# Reviewing a minibinder against a MerR family regulator

A lone methionine lies among aliphatic and charged side chains in the largely helical site on this target, a MerR family transcriptional regulator from Gammaproteobacteria.

Target sequence: MNITVKTLTGTVLDDRVHLSLEEVCEACSVRTDWVVDLVNEGILEPSGDRRTEWKFSGSVLSRVQVARRLQSDLGINLAGIALAIDLLEEIEKMRCRLRGAHRESLNPEWPHR

The binder has 65 residues and meets the site with two helices.

Starting sequence: SKSAADYEGLSGEELLAQAEEDARRHLSLFSQLKNSGGEERRAKIREIYEISANVKTMRRVIEAQ

Predicted starting complex, target first:
Amino acid sequence: MNITVKTLTGTVLDDRVHLSLEEVCEACSVRTDWVVDLVNEGILEPSGDRRTEWKFSGSVLSRVQVARRLQSDLGINLAGIALAIDLLEEIEKMRCRLRGAHRESLNPEWPHR
Amino acid sequence: SKSAADYEGLSGEELLAQAEEDARRHLSLFSQLKNSGGEERRAKIREIYEISANVKTMRRVIEAQ
């Protein structure tokens, strides 16, 4: 397993950038219907009532890439991907707590190699 | 699932190491589901959810320290 929590959370990306659905799909080279499925599963939480009005924080791009890798590498469905991402974010919270006073590198490797 | 008491005495680094090991098990269980059926599959799914809950507990223990 070569997935890291910091890679998966993407908190280093610019949160002030707001992307449309089309812009997320273009940036990540993924299908629109798949990104809609991520929203329906709760993996992504854009603002806006309808998908033509959705605005995504720029930080979601790394979440989309993680979801894509989990699906392709492990063959798990979106419900499993949501659970796996939640777990990895819990671990990142733990790492940040322990590293907050040390100013560690922001780009560690995935938890397993 | 485990409670905060089950993690008493572990340092933050020990808790993180345990959570990372649990995460590897969690992902391994997911990879096994396609070859599992019946009760074996249900047991793996139960363990997957149990691991998720345990890691959340470990995160809360670290944050309380």
């Amino acid at each position: 397993m070569n997935i890291t929590v910091k890679t998966l959370t993407g908190t280093v990306l610019d949160d002030r950038v707001h992307l449309s659905l089309e812009e997320v799909c273009e940036a990540c080279s993924v299908r629109t219907d798949w990104v809609v499925d991520l929203v329906n599963e709760g993996i992504l939480e854009p603002s806006g009532d309808r998908r033509t009005e959705w605005k995504f924080s720029g930080s979601v791009l790394s979440r989309v890439q993680v979801a894509r890798r989990l699906q392709s590498d492990l063959g798990i469905n979106l419900a499993g991907i949501a659970l796996a991402i939640d777990l990895l974010e819990e671990i990142e919270k733990m790492r940040c707590r322990l590293r907050g006073a040390h100013r560690e590198s922001l780009n560690p490797e995935w938890p397993h190699r | 699932s485990k409670s905060a008491a089950d993690y008493e005495g572990l340092s933050g680094e020990e808790l993180l190491a345990q959570a990372e090991e649990d995460a590897r098990r969690h992902l391994s269980l997911f990879s096994q589901l396609k070859n599992s059926g019946g009760e074996e599959r249900r047991a793996k799914i139960r363990e997957i959810y149990e691991i998720s809950a345990n890691v959340k507990t470990m995160r809360r223990v670290i944050e309380a320290q």

All structures and binding effects here are computed, and none is measured. Each mutant is built on the incumbent, the best design so far, and every change is to the binder.

## 1. His26Phe

Consider His26Phe, which improves predicted binding and becomes the incumbent. On helix 1, histidine rests against target Ala84 and Leu87; phenylalanine keeps both and adds Leu83. A nonpolar ring probably suits this hydrophobic patch better than a polar one.

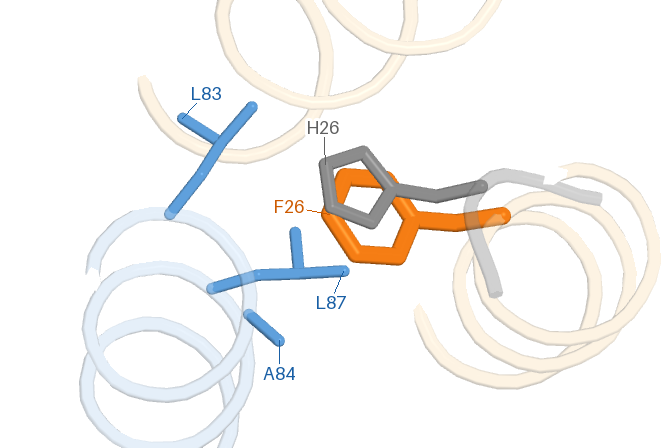
His26Phe, with the old side chain gray, the new one orange, and target Leu83, Ala84 and Leu87 blue. Only one of the repeated predictions is pictured each time, with dashes for its possible hydrogen bonds; only those that persist from model to model count as bonds in the text.

## 2. Phe30Gln + Arg59Glu + Ile62Val + Glu63Asp

This mutant's predicted affinity rises above the incumbent's, and all four changes carry forward. Gln30 stays against target Ile76 and Gly80 and adds a hydrogen bond to the glycine's backbone. On helix 2, Val62 trades target Met94 for Leu98, and Asp63 gains a backbone hydrogen bond with target Arg97. Glu59 replaces a salt bridge to target Glu90 with a like-charge pairing, so the net gain may hide a cost.

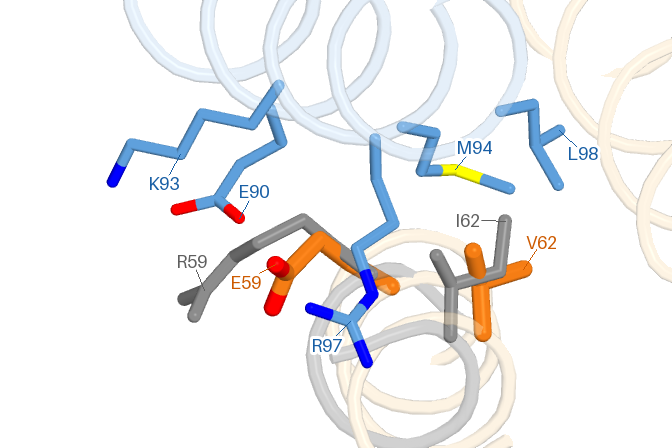
Arg59Glu and Ile62Val with target Glu90, Lys93, Met94, Arg97 and Leu98.

## 3. Leu27Met

In the Leu27Met mutant, modelled binding is weaker than in the incumbent. This helix 1 side chain leaves target Pro111 for Leu74, Ala84, Leu88 and Trp110, while binder Ser31 loses target Leu74. Methionine touches more residues but may disturb the neighboring fit.

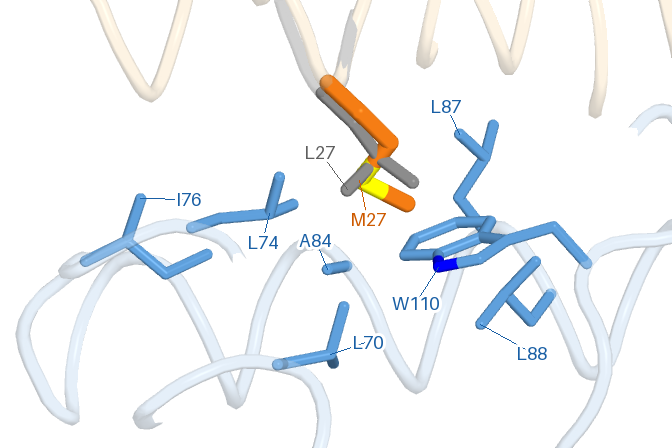
Leu27Met amid target residues including Leu74, Ala84, Leu88 and Trp110.

## 4. Ala43Glu

The binder carrying Ala43Glu matches the incumbent in predicted binding and is not kept. Neither side chain at this helix 2 position steadily touches the target. Binder Leu27 loses target Pro111 at no apparent cost.

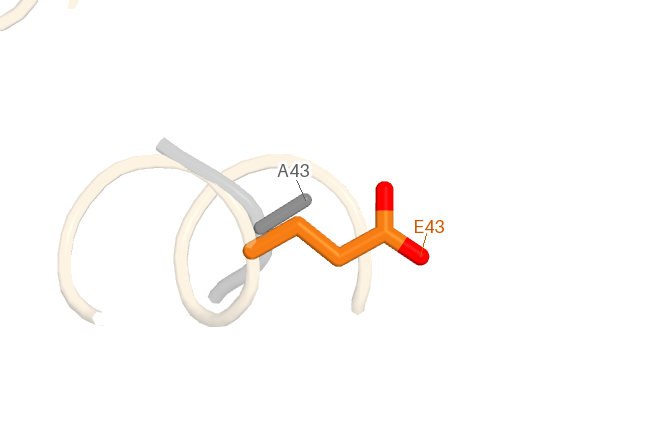
Ala43Glu, with no target residue near enough to draw.

## 5. Leu16Arg + Ala19Val + Tyr49Leu + Met58Gly

With the incumbent as the baseline, these changes sharply lower predicted affinity. Beforehand, Leu16 lies against target Arg95 and Leu98, Ala19 against target Ile91 and Met94, and Tyr49 against target Leu83, while Met58 grazes target Met94. The mutant cannot be placed reliably, so repulsion between Arg16 and target Arg95 is only one possible cause.

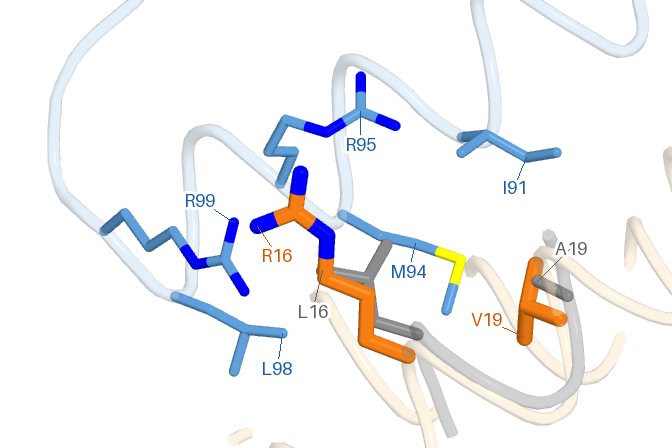
Leu16Arg and Ala19Val laid onto the earlier pose, with target Ile91, Met94, Arg95, Leu98 and Arg99.

## 6. Glu13Asp + Val55Leu + Asp63Glu + Gln65Val

Consider this set, which greatly worsens predicted binding. In the incumbent, Glu13 pairs with target Arg99, Val55 sits on target Leu87 and Ile91, and Asp63 and, marginally, Gln65 meet target Arg97. No dependable bound structure emerges, though the larger Leu55 could crowd helix 2 against the target.

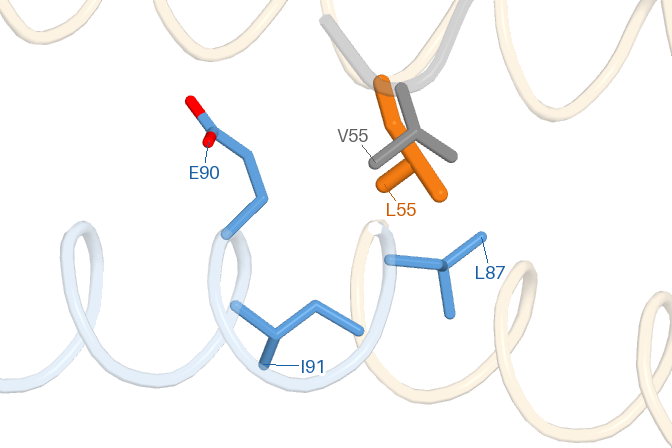
Val55Leu with target Leu87, Glu90 and Ile91.

## 7. Ala17Arg

The Ala17Arg mutant's computed affinity stays about level, and the incumbent stands. This helix 1 position makes no lasting target contact with either side chain.

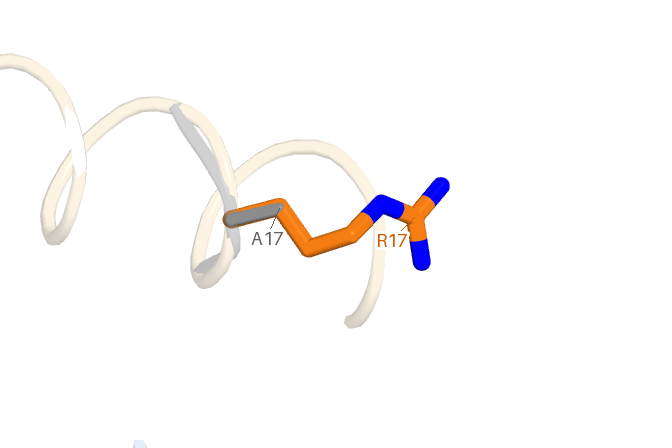
Ala17Arg, with no target residue in drawing range.

## 8. Gly37Ser

In the Gly37Ser mutant, predicted binding is about as strong as in the incumbent, which stays. Neither residue at this loop position engages the target steadily.

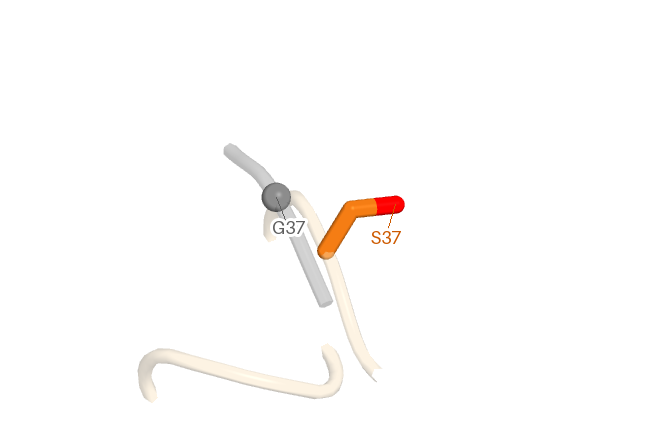
Gly37Ser, with no target residue close enough to appear.

## 9. Glu13Met + Asp63Gln

The binder carrying this pair matches the incumbent in modelled binding and is set aside. Met13 gives up the salt bridge to target Arg99 and leans on Leu98 instead. Gln63 keeps the backbone hydrogen bond with target Arg97. Neither negative charge appears essential.

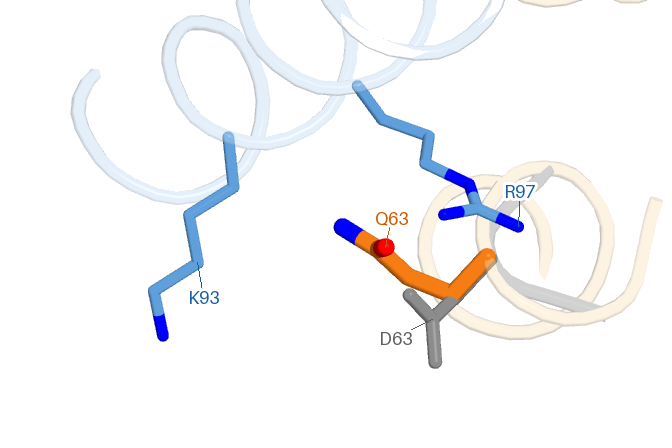
Asp63Gln with target Lys93 and Arg97, the old binder laid onto the new pose.

## 10. Arg24Tyr + Leu27Phe + Ile51Met + Val55Gly

Against the incumbent, these changes lower predicted affinity severely. Arg24 and Ile51 only brush the target beforehand, and Leu27 touches target Pro111. Gly55 removes the side chain covering target Leu87 and Ile91 and may loosen helix 2. That makes it a suspect, but the mutant's placement is too uncertain to tell.

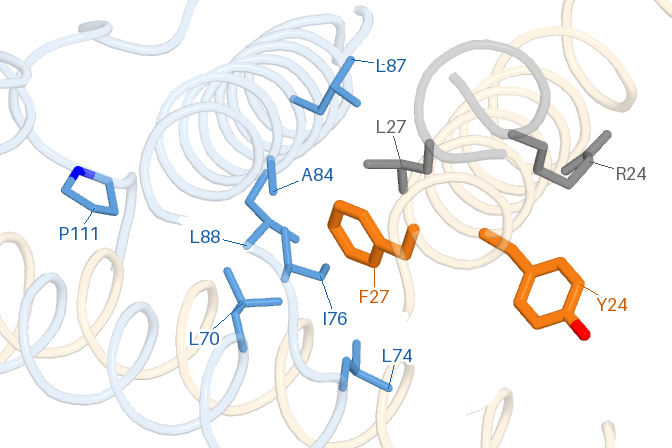
Leu27Phe and Arg24Tyr with target residues including Leu74, Leu87, Leu88 and Pro111.

## 11. Ile48Thr + Glu59Arg

Consider Ile48Thr + Glu59Arg, which improves predicted binding and becomes the incumbent. The restored Arg59 forms a salt bridge with target Glu90 and lies along Met94 and the like-charged Lys93. Thr48 gives up a faint contact with target Leu83. Replacing repulsion with attraction plausibly helps, though neither change is tested alone.

Elsewhere, binder Lys34 gains a hydrogen bond to the backbone of target Leu74. The binder loses its Glu13 salt bridge, Leu27 packing and Gln30 hydrogen bond.

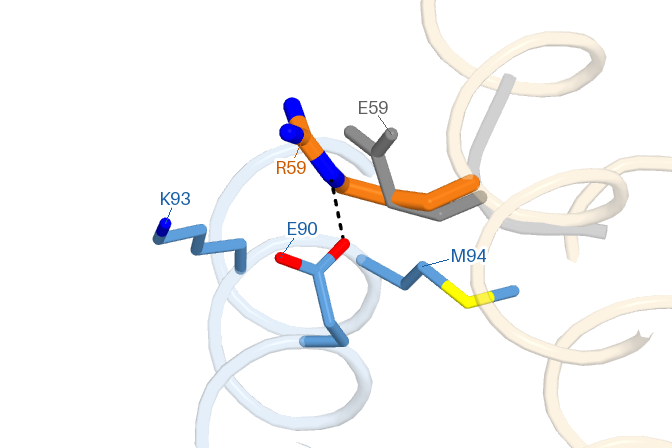
Glu59Arg with target Glu90, Lys93 and Met94.

## 12. Ala23Leu + Arg41Asn

This mutant's expected affinity stays level with the incumbent's, so it is not adopted. On helix 1, Leu23 settles against target Leu87, Leu88 and Ile91, a patch alanine hardly reaches. Asn41 drops a slight contact with target Asn77, and binder Lys34 loses its hydrogen bond. The added packing brings no net gain.

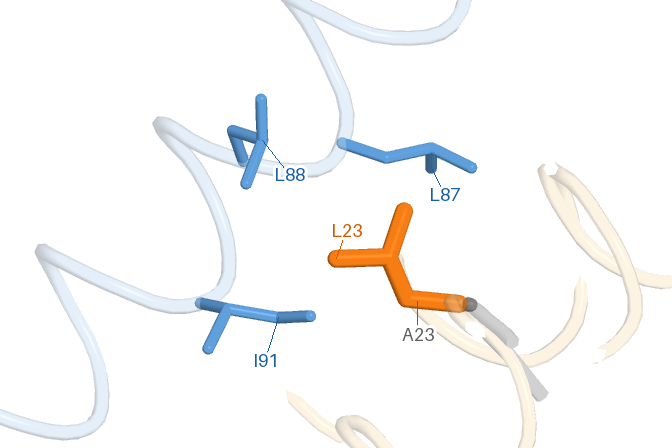
Ala23Leu with target Leu87, Leu88 and Ile91.

## 13. Ser31Leu + Arg41Met + Val55Met + Arg59Ser

In this mutant, predicted binding is far weaker than in the incumbent. Leu31 still touches target Leu74, and Met41 has no steady partner. Met55 spreads onto target Glu90 and Met94, while Ser59 offers that glutamate a hydrogen bond in place of a salt bridge. Binder Ala19 loses target Ile91. Crowding and lost charge pairing may both contribute.

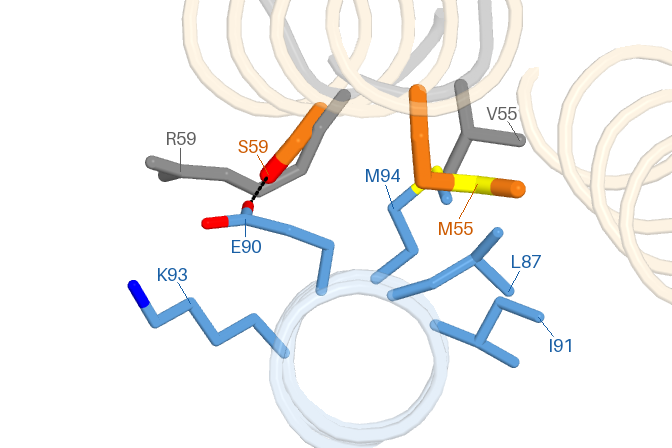
Val55Met and Arg59Ser with target Leu87, Glu90, Ile91, Lys93 and Met94.

## 14. Ser3Pro + Phe26His + Gln30Leu + Asp63Glu

The binder carrying these changes underperforms the incumbent in computed binding. Pro3 stays off the interface, Leu30 adds target Ala84, and Glu63 loses the salt bridge that Asp63 now makes with target Arg97. His26 touches the same residues as phenylalanine, but mutant 1 suggests that its polar ring accounts for some of the loss.

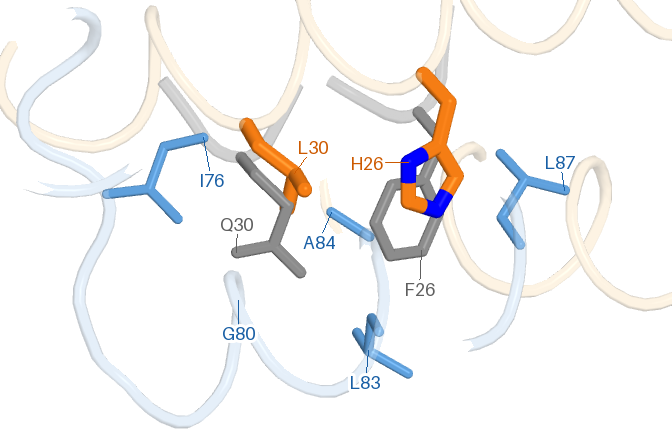
Phe26His and Gln30Leu with target Ile76, Gly80, Leu83, Ala84 and Leu87.

## 15. Leu15Phe + Ala19Leu

Relative to the incumbent, this helix 1 pair greatly lowers predicted affinity. Phe15 reaches target Leu98, and Leu19 keeps alanine's partners, target Ile91 and Met94. However, binder Glu20 loses its salt bridge to target Arg95, and binder Lys34 and Lys56 also lose contacts. The added bulk may push the helices out of position.

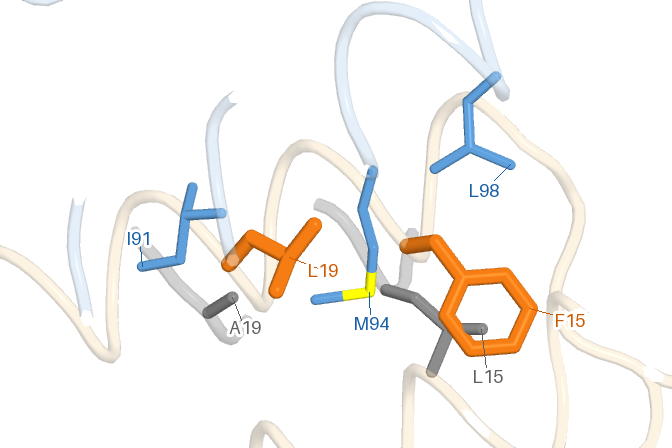
Ala19Leu and Leu15Phe with target Ile91, Met94 and Leu98.

## 16. Ala23Leu + Met58Leu

Consider Ala23Leu + Met58Leu, which leaves predicted binding about the same and is not kept. Leu23 again covers target Leu87, Leu88 and Ile91, and Leu58, like methionine, only skims target Met94. Binder Lys56 loses its packing and Asp63 its salt bridge, possibly offsetting any gain.

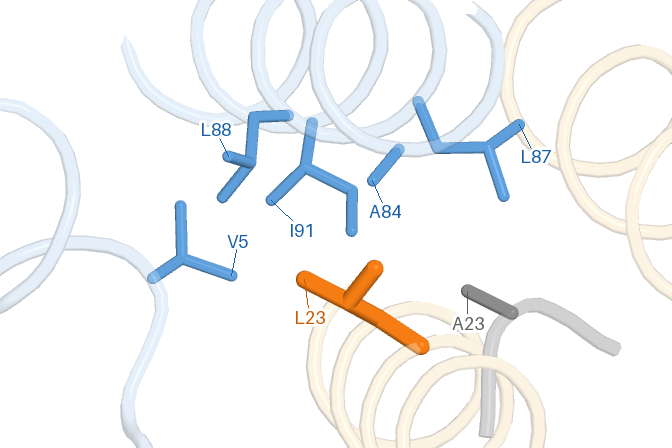
Ala23Leu with target Val5, Ala84, Leu87, Leu88 and Ile91.

## 17. Ala17Arg + Gln30Leu + Arg60Glu + Val62Met

This mutant's modelled affinity sinks far below the incumbent's. Positions 17 and 60 remain off the interface. Leu30 loses target Gly80, Met62 adds target Met94, and binder Ala19 and Lys34 each lose a contact. The changes at 30 and 62 are the likelier causes, but neither is isolated.

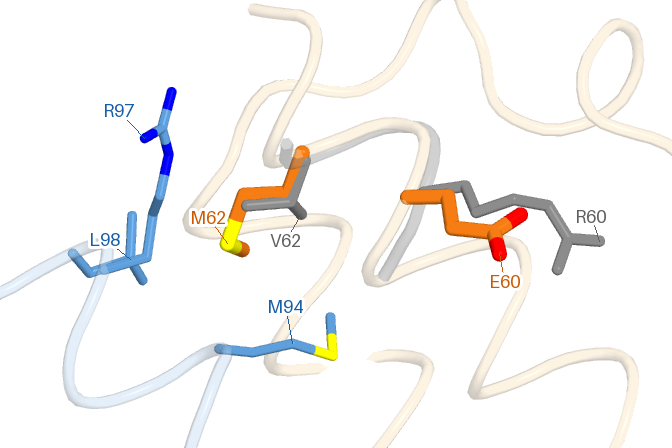
Val62Met and Arg60Glu with target Met94, Arg97 and Leu98.

## 18. Gly12Ala + Ala19Ile + Gln30Leu + Arg59Lys

In this mutant, binding is expected to be much weaker than in the incumbent. Position 12 stays marginal, while Ile19 puts more bulk against target Ile91 and Met94. Leu30 trades target Gly80 for Ala84, and Lys59 touches target Glu90 without a salt bridge. Binder Ser31, Lys34 and Lys56 lose contacts, suggesting a broadly disturbed fit.

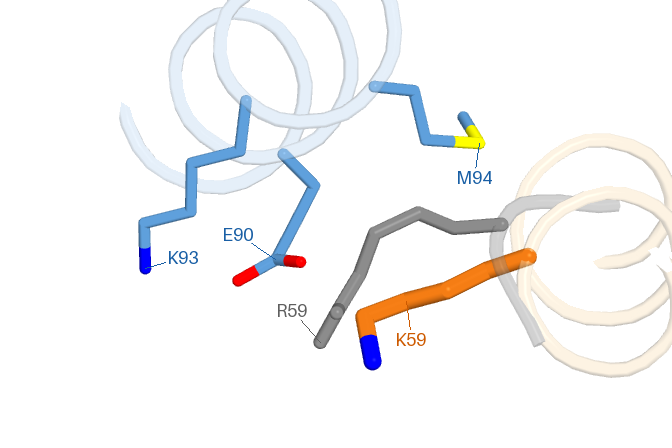
Arg59Lys with target Glu90, Lys93 and Met94.

## 19. Thr48Ile + Val62Leu

The binder carrying this pair underperforms the incumbent in predicted binding. Ile48 grazes target Leu83, and Leu62 adds target Met94 and a backbone hydrogen bond with Arg97. Binder Gln30 regains its hydrogen bond as Lys34 loses its own. These contacts do not explain the decline.

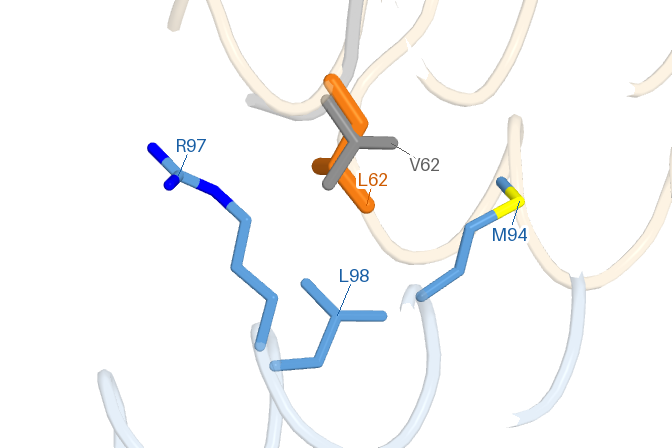
Val62Leu with target Met94, Arg97 and Leu98.

## What the predictions favor

Mutant 11 is the best design overall, with predicted binding far better than at the start and a confidently modelled interface. Its net changes are His26Phe + Phe30Gln + Ile48Thr + Ile62Val + Glu63Asp.

Final sequence: SKSAADYEGLSGEELLAQAEEDARRFLSLQSQLKNSGGEERRAKIRETYEISANVKTMRRVVDAQ

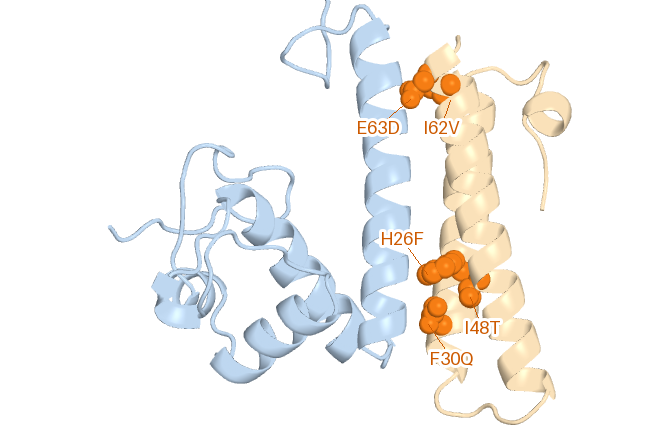
The final complex, with the target pale blue, the binder pale orange and side chains that differ from the start as orange spheres.

The predictions favor a closely fitted hydrophobic center. Phe26, on target Leu83, Ala84 and Leu87, is the only gain traced to a single change. Binder Leu16, Ala19, Tyr49, Val55 and Val62 complete the packing along the target helix. Modest size seems preferred at 19, 55 and 62: every mutant that enlarges Ala19 or replaces Val55 fares far worse, and those that enlarge Val62 also lose, although all carry other changes too.

Around that center, the models favor polar partners: Glu20 for target Arg95, Arg59 for target Glu90, Asp63 for target Arg97 (glutamine seems tolerated), and Gln30 beside target Ile76 and Gly80. They argue against methionine at 27 and, less directly, leucine at 30. Changes away from the interface, at 17, 37 and 43, offer no predicted gain, and extra contacts from a larger side chain are a poor guide to predicted affinity.